# Substitutions in an antibody Fv modelled against thioredoxin

The starting design was an antibody Fv that sat across loops and a neighbouring helix of its target, the small redox protein thioredoxin.

Target sequence: MALEITDSNFDEVVLKADKPVLIDFWAEWCGPCRMVGPVVEELAKDYEGKAVVGKVNVDENPEISVRYGIRNIPALLFFKNGEIVDKQIGAVPKSVLNEKLEKQLG

Starting design: VH: QVQLQESGPGLVKPSQTLSLTCSFSGFSISGSGVIVGWIRQPSGKGLEWLAHINYKGYTRYNPSLKSRLTISKDTSKNQVSLKITSVTAADTAVYFCARINSEKPVIDSWGQGTLVTVSS VL: DIQMTQSTSSLSASVGDRVTITCRASQSILGNLNWYQQKPGKAVKLLIYWANKLQSGVPSRFSGSGSGTDYTLTISSLQQEDFATYFCQQFYGLPLTFGQGTKLEIK

Structure prediction before any mutation:
Amino acid sequence: MALEITDSNFDEVVLKADKPVLIDFWAEWCGPCRMVGPVVEELAKDYEGKAVVGKVNVDENPEISVRYGIRNIPALLFFKNGEIVDKQIGAVPKSVLNEKLEKQLG
Amino acid sequence: QVQLQESGPGLVKPSQTLSLTCSFSGFSISGSGVIVGWIRQPSGKGLEWLAHINYKGYTRYNPSLKSRLTISKDTSKNQVSLKITSVTAADTAVYFCARINSEKPVIDSWGQGTLVTVSS
Amino acid sequence: DIQMTQSTSSLSASVGDRVTITCRASQSILGNLNWYQQKPGKAVKLLIYWANKLQSGVPSRFSGSGSGTDYTLTISSLQQEDFATYFCQQFYGLPLTFGQGTKLEIK
Repeated sequence: MALEITDSNFDEVVLKADKPVLIDFWAEWCGPCRMVGPVVEELAKDYEGKAVVGKVNVDENPEISVRYGIRNIPALLFFKNGEIVDKQIGAVPKSVLNEKLEKQLG
Repeated sequence: QVQLQESGPGLVKPSQTLSLTCSFSGFSISGSGVIVGWIRQPSGKGLEWLAHINYKGYTRYNPSLKSRLTISKDTSKNQVSLKITSVTAADTAVYFCARINSEKPVIDSWGQGTLVTVSS
Repeated sequence: DIQMTQSTSSLSASVGDRVTITCRASQSILGNLNWYQQKPGKAVKLLIYWANKLQSGVPSRFSGSGSGTDYTLTISSLQQEDFATYFCQQFYGLPLTFGQGTKLEIK
């Protein structure tokens, strides 16, 4: 299951993670976010123990959204060692996200 | 049965603040995933989304009008309100209140609309 | 902003006709497209969501299709009560935007 990431836990869960992190930025009003959400949940299960997979609701968490300049959603940010290493804007097939996440494992 | 009803002043003078209220029944603004918003239609023109507020109180505004708009909710009265400051003739329109069902998402219920005319 | 274009502003047809109304988005919206019916003096009514899914209570003569940038609403056998303005709306991003509308006049 994808972790709920908030302004209060972001540093601990994402920036200090010892594994690659994938974060899905979403909101209730966003149609294409509803397409991506289930894919992100599948990836959370597939990468259990290998990567951290989480979600940020941009309406509820303005500090993270401002910090990373999130203007268009869905936005998927890939972190490694506290740094952004890849980004995907917009809804894409699972295979695209899978490829990007696999790249960070190796 | 879901119903939304707009209430407004009918006539507003230029430079004043336009205040609108949406009263609704058959659902609560506190219901999970509920979003209520405002859409307007100038005579003979297309529809324009203005703003919405969700069940947790988070708001979004049309950037073209953002500095002039305020949306708020009153959970105890089951109402949502919109204010538009510094109105001009361009703000003359029928104003609709609408419910967005975030599960789909869709606008699944609309009020009948209320005409607001901005005129001296 | 994502602009929604309905190239036909009005259209005349007879009861029983098959009618097609088109809508084009300025970028791909991946099926995030709804259709609404507006009649004078009545609340706007949702017909189709996610490009092709029929809203509960809407007659089966209404259908939607399309993908990417191009979408259509079809009424398979026009009825007298179908006189209205029809508009598309995208839920791909904010601001939510609508087509200009197509007024269907029954002759």

Structures and binding effects alike were computed, not measured, and may be mistaken. Residues are numbered sequentially along each chain, without an antibody numbering scheme.

Heavy H52, heavy R60 and light L94 gathered around target W29. CDR-H2 also covered an acidic patch: heavy R60 and K56 made salt bridges to target D59 and E60 respectively, and heavy Y58 lay against both acids. CDR-H3 reached target E28, G31 and R34, while the light chain covered target G31, P32 and M35 on the helix.

Step 1. Light L94F was predicted to destabilize the complex severely. The leucine, in CDR-L3, had rested against target W29, and with phenylalanine the Fv could no longer be placed reliably. The larger, rigid ring probably did not fit beside the indole.

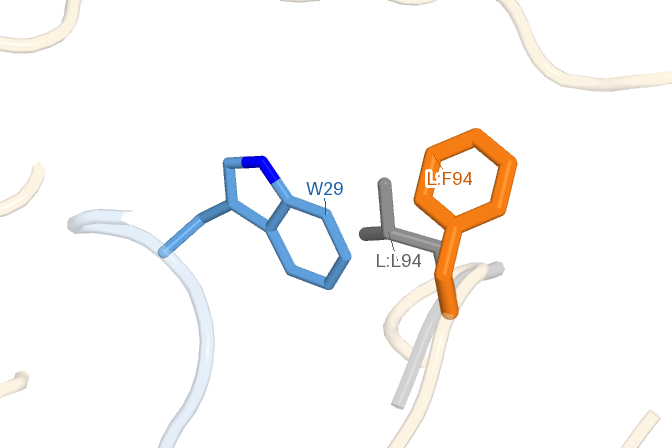
Light L94F near target W29, overlaid on the earlier pose, with the old side chain gray, the new one orange and target residues blue. Each close-up shows one of several predicted models, with close polar atoms joined by dashes; a bond that most other predictions lack is treated as absent in the text.

Step 2. Heavy S102Q gave a much poorer predicted binder. This CDR-H3 serine had lain against target E28 and made a backbone hydrogen bond to target R34. No dependable binding mode emerged with glutamine, perhaps because its length kept the loop from approaching as closely.

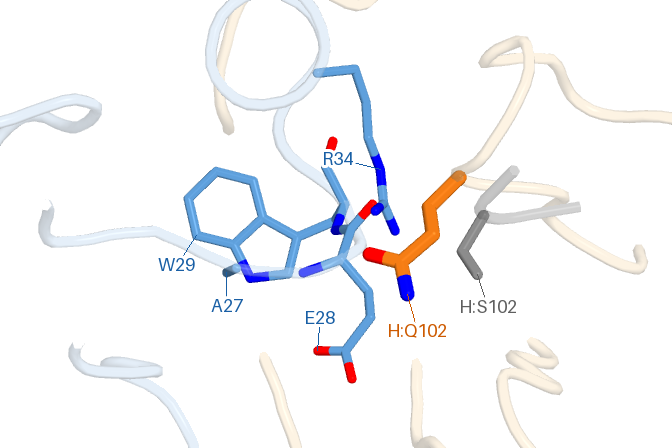
Heavy S102Q on the earlier pose, with target A27, E28, W29 and R34.

Step 3. Heavy P105D was predicted to be strongly deleterious. The CDR-H3 proline had sat against target G31, and the variant's position on the target was uncertain. Glycine offers a carboxylate no countercharge, so the cost of burying aspartate there is a plausible cause.

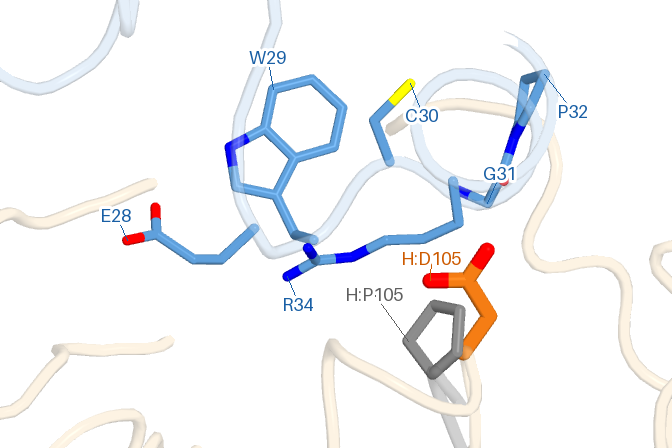
Heavy P105D on the earlier pose, with target E28 through P32 and R34.

Step 4. Light Y92G made the Fv a far poorer predicted binder. The CDR-L3 tyrosine had covered target P32, and without it no convincing complex was found. Aromatic rings pair well with proline; glycine removed that surface and may also have loosened the loop.

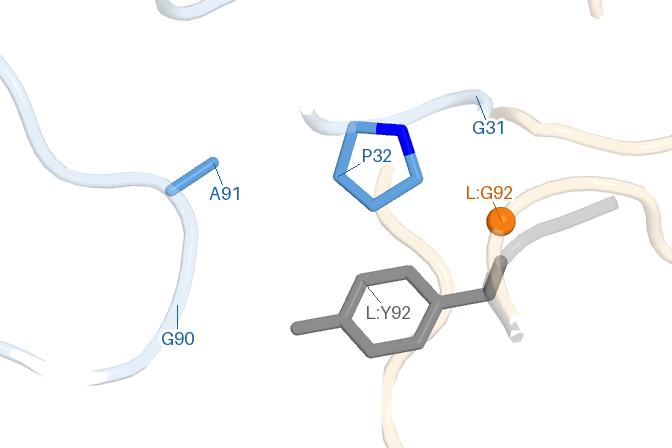
Light Y92G on the earlier pose, with target G31, P32, G90 and A91.

Step 5. Heavy P105V was predicted to stabilize the complex greatly. Where proline had met only target G31, valine also reached W29 and R34, and heavy N54 gained a hydrogen bond to target E28. A compact, branched hydrophobe apparently filled this space better. The substitution was carried forward.

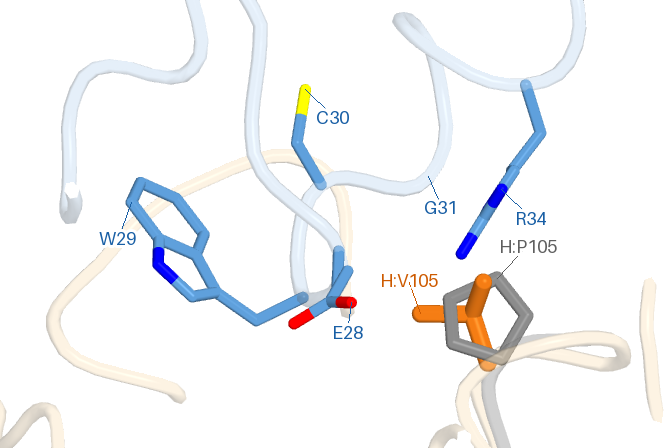
Heavy P105V among target E28, W29, C30, G31 and R34.

Step 6. Heavy N54S yielded a better predicted binder than the best design so far. The CDR-H2 asparagine's hydrogen bond to target E28 went, serine made no lasting contact, and heavy V105 lost target W29. In exchange, heavy I35 met target W29 and heavy Y55 met target E28, suggesting that the shorter side chain let nearby residues settle in. It was kept alongside heavy V105.

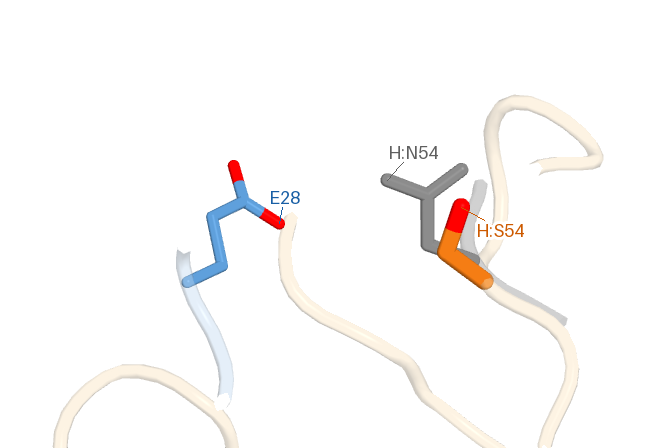
Heavy N54S beside target E28.

Step 7. Heavy S32K was predicted to be neutral. Neither serine nor lysine engaged the target consistently from this CDR-H1 position, so the added charge presumably found no partner. Serine stayed.

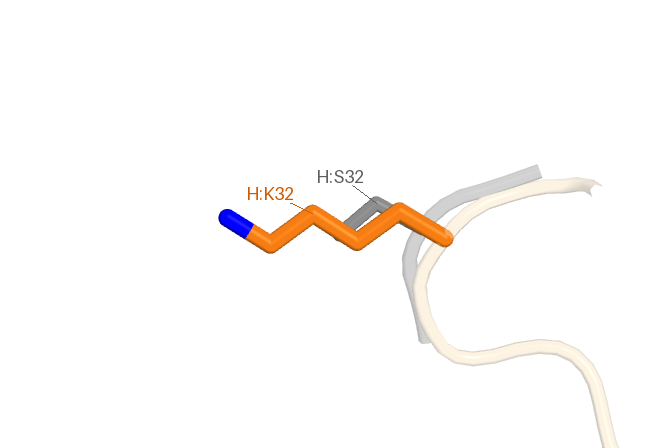
Heavy S32K, with no target residue near enough to draw.

Step 8. Heavy R60Y was predicted to be highly deleterious. Arginine had both leaned on target W29 and paired with target D59, and the tyrosine variant had no well-defined placement. A phenol might pack against an indole, but it cannot supply the positive charge.

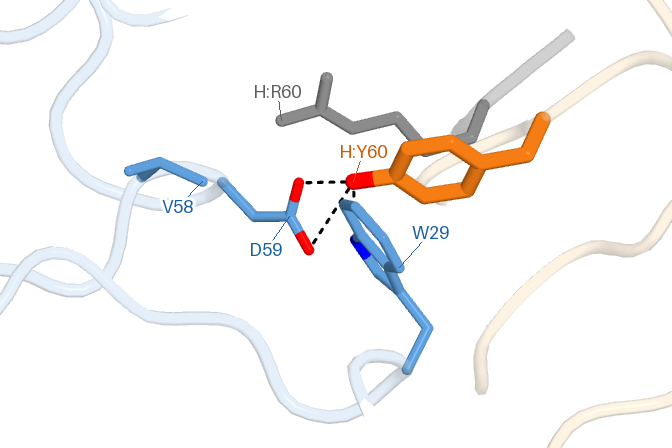
Heavy R60Y with target W29, V58 and D59.

Step 9. Heavy V105L produced a poorer predicted binder. Leucine kept target G31 and R34 and added W29, but heavy I35 came away from target W29 and heavy S102 from target E28. The extra bulk seems to have won its contact by displacing others, and valine was retained.

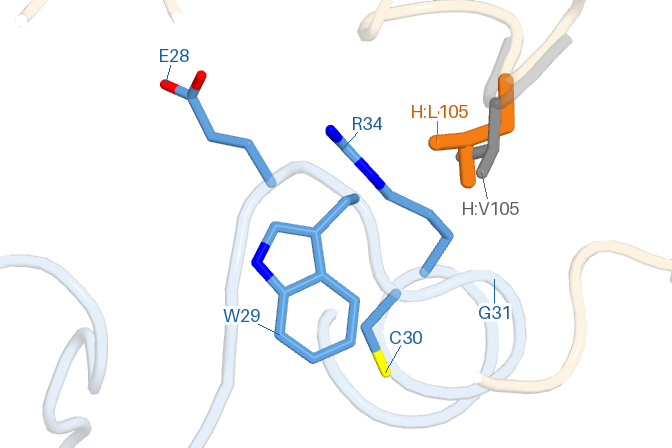
Heavy V105L among target E28, W29, C30, G31 and R34.

Step 10. Light Y92V was predicted to destabilize the complex markedly. Valine still met target P32, and heavy V105 regained target W29, but heavy I35 and R60 lost that tryptophan and light L30 lost target M35. Taken with the glycine result, this suggests that the large ring helped set how both chains sat.

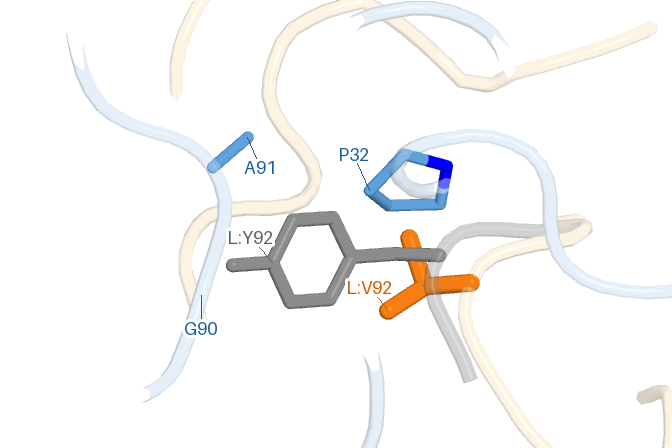
Light Y92V with target P32, G90 and A91.

Step 11. Heavy S54T was predicted to be beneficial. Serine had made no persistent contact, and threonine only grazed target D59, too little to explain the gain. Its branched side chain may have steadied CDR-H2. Threonine joined heavy V105 in the best design so far.

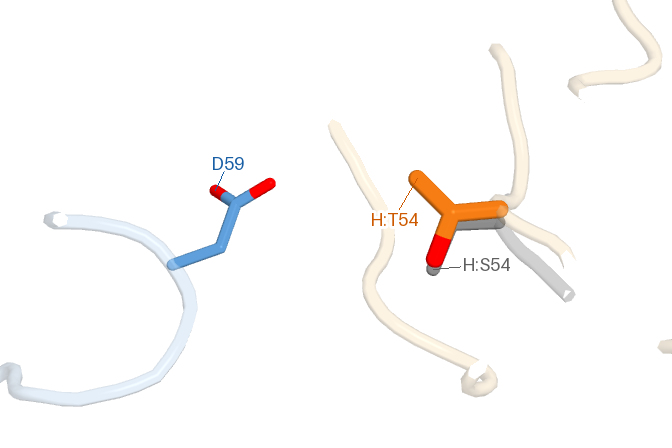
Heavy S54T near target D59.

Step 12. With heavy E103I, the Fv was a poorer predicted binder. Both side chains merely brushed target R34 from CDR-H3, so the contacts did not account for the difference. Glutamate, which was retained, may have offered a longer-range attraction to the arginine.

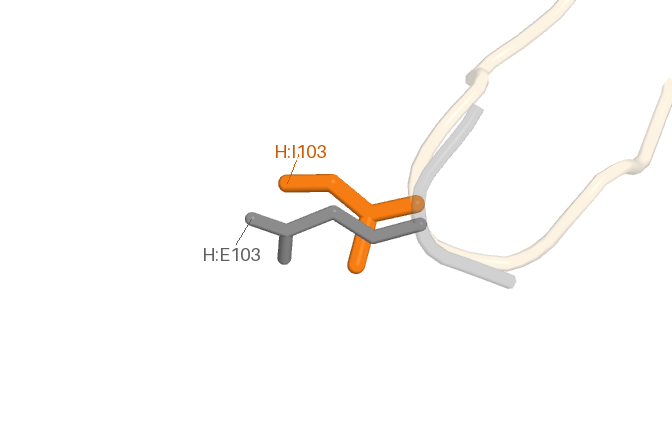
Heavy E103I, with no target residue within drawing range.

Step 13. Heavy R60L was predicted to destabilize the complex badly. Arginine had engaged target W29 and D59, whereas leucine left the docking unresolved. A hydrophobic side chain with no means of pairing with aspartate was apparently not enough.

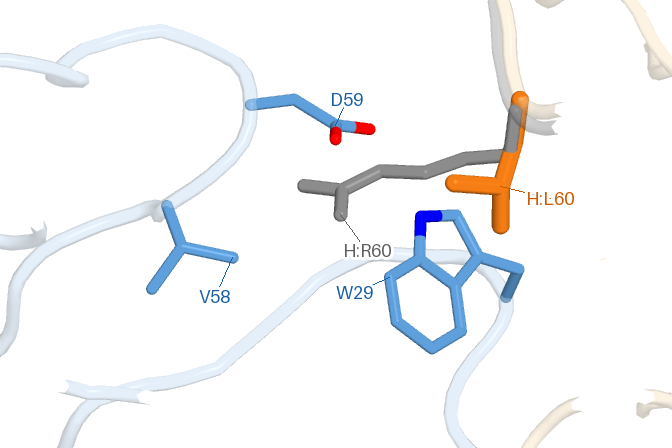
Heavy R60L on the earlier pose, with target W29, V58 and D59.

Step 14. Light L94S resulted in a much poorer predicted binder. Serine scarcely reached target W29, against which leucine had packed, and heavy R60 lost its salt bridge to target D59. With phenylalanine also disfavored, the position appeared to need a medium-sized hydrophobe, which may support the heavy chain's contacts too.

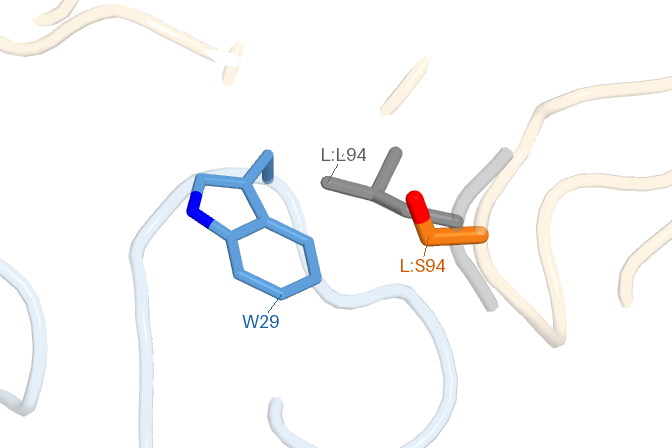
Light L94S beside target W29.

Step 15. Heavy R60Y, now tried with heavy T54 present, was again predicted to be strongly deleterious. As before, giving up arginine's hold on target W29 and D59 left no trustworthy arrangement of the complex. The threonine in the same loop did not compensate.

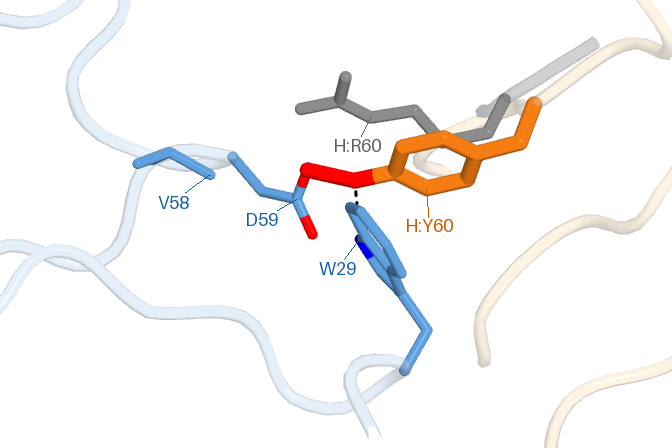
Heavy R60Y beside target W29, V58 and D59.

Step 16. Heavy H52L left predicted binding essentially unchanged. Leucine lay against target W29 as the CDR-H2 histidine had, which suggests that covering the indole mattered more here than aromaticity or hydrogen bonding. Histidine was kept.

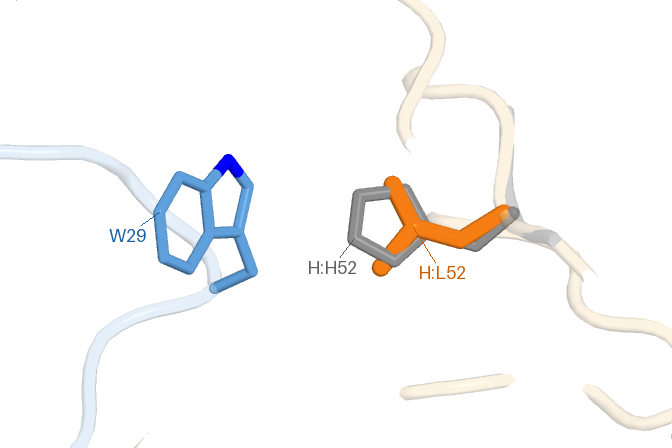
Heavy H52L next to target W29.

Step 17. Heavy R60A gave a far poorer predicted binder. Alanine kept neither the packing against target W29 nor the salt bridge to target D59. Since so small a residue is unlikely to clash, the simplest reading of all the replacements here is that arginine's own interactions were missed.

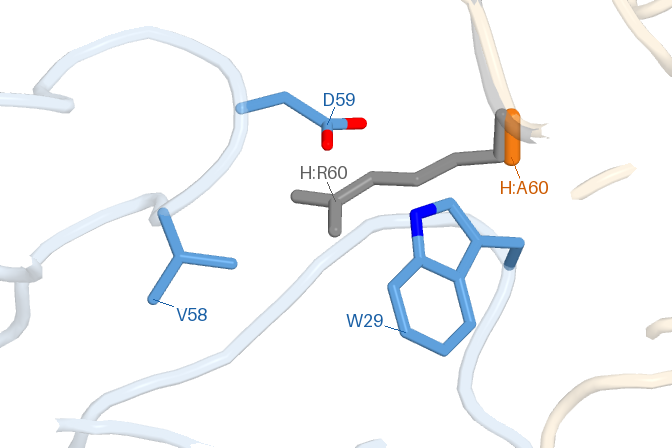
Heavy R60A with target W29, V58 and D59.

The best design overall came from step 11. It differed from the start by heavy P105V and heavy N54T, the latter reached through serine, and was a far better predicted binder with a confidently modelled interface.

Final design: VH: QVQLQESGPGLVKPSQTLSLTCSFSGFSISGSGVIVGWIRQPSGKGLEWLAHITYKGYTRYNPSLKSRLTISKDTSKNQVSLKITSVTAADTAVYFCARINSEKVVIDSWGQGTLVTVSS VL: DIQMTQSTSSLSASVGDRVTITCRASQSILGNLNWYQQKPGKAVKLLIYWANKLQSGVPSRFSGSGSGTDYTLTISSLQQEDFATYFCQQFYGLPLTFGQGTKLEIK

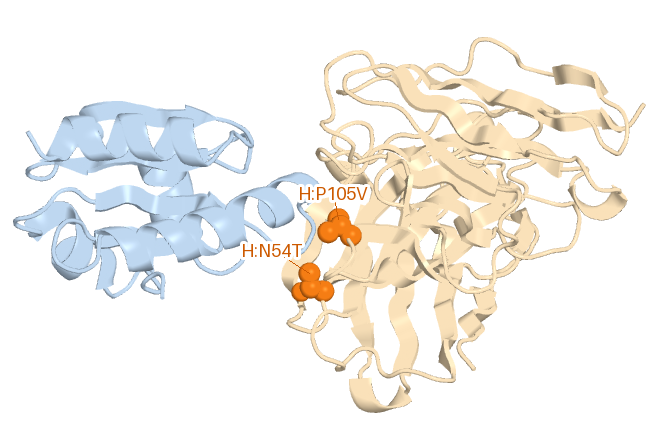
The final complex, with the target pale blue, the binder pale orange and side chains that differ from the start as orange spheres.

On this face of thioredoxin, the predictions favored a binder that enclosed target W29, paired with the nearby acids and lay close against the helix. That meant arginine at heavy 60 to serve both target W29 and D59, leucine at light 94 against the tryptophan, and tyrosine at light 92 over target P32. Heavy 52 accepted either histidine or leucine. Compact side chains did best at the other sensitive positions: valine at heavy 105 against target G31, serine at heavy 102 beside target E28, and threonine at heavy 54, probably acting indirectly. Heavy I35, Y55, K56 and Y58 and light L30, N32, W50 and F91 completed the interface but were never varied.

The predictions argued against adding bulk at light 94, heavy 102 or heavy 105, shrinking light 92 or 94, placing an acid against target G31, and giving up the charged side chain at heavy 60 or, less severely, heavy 103.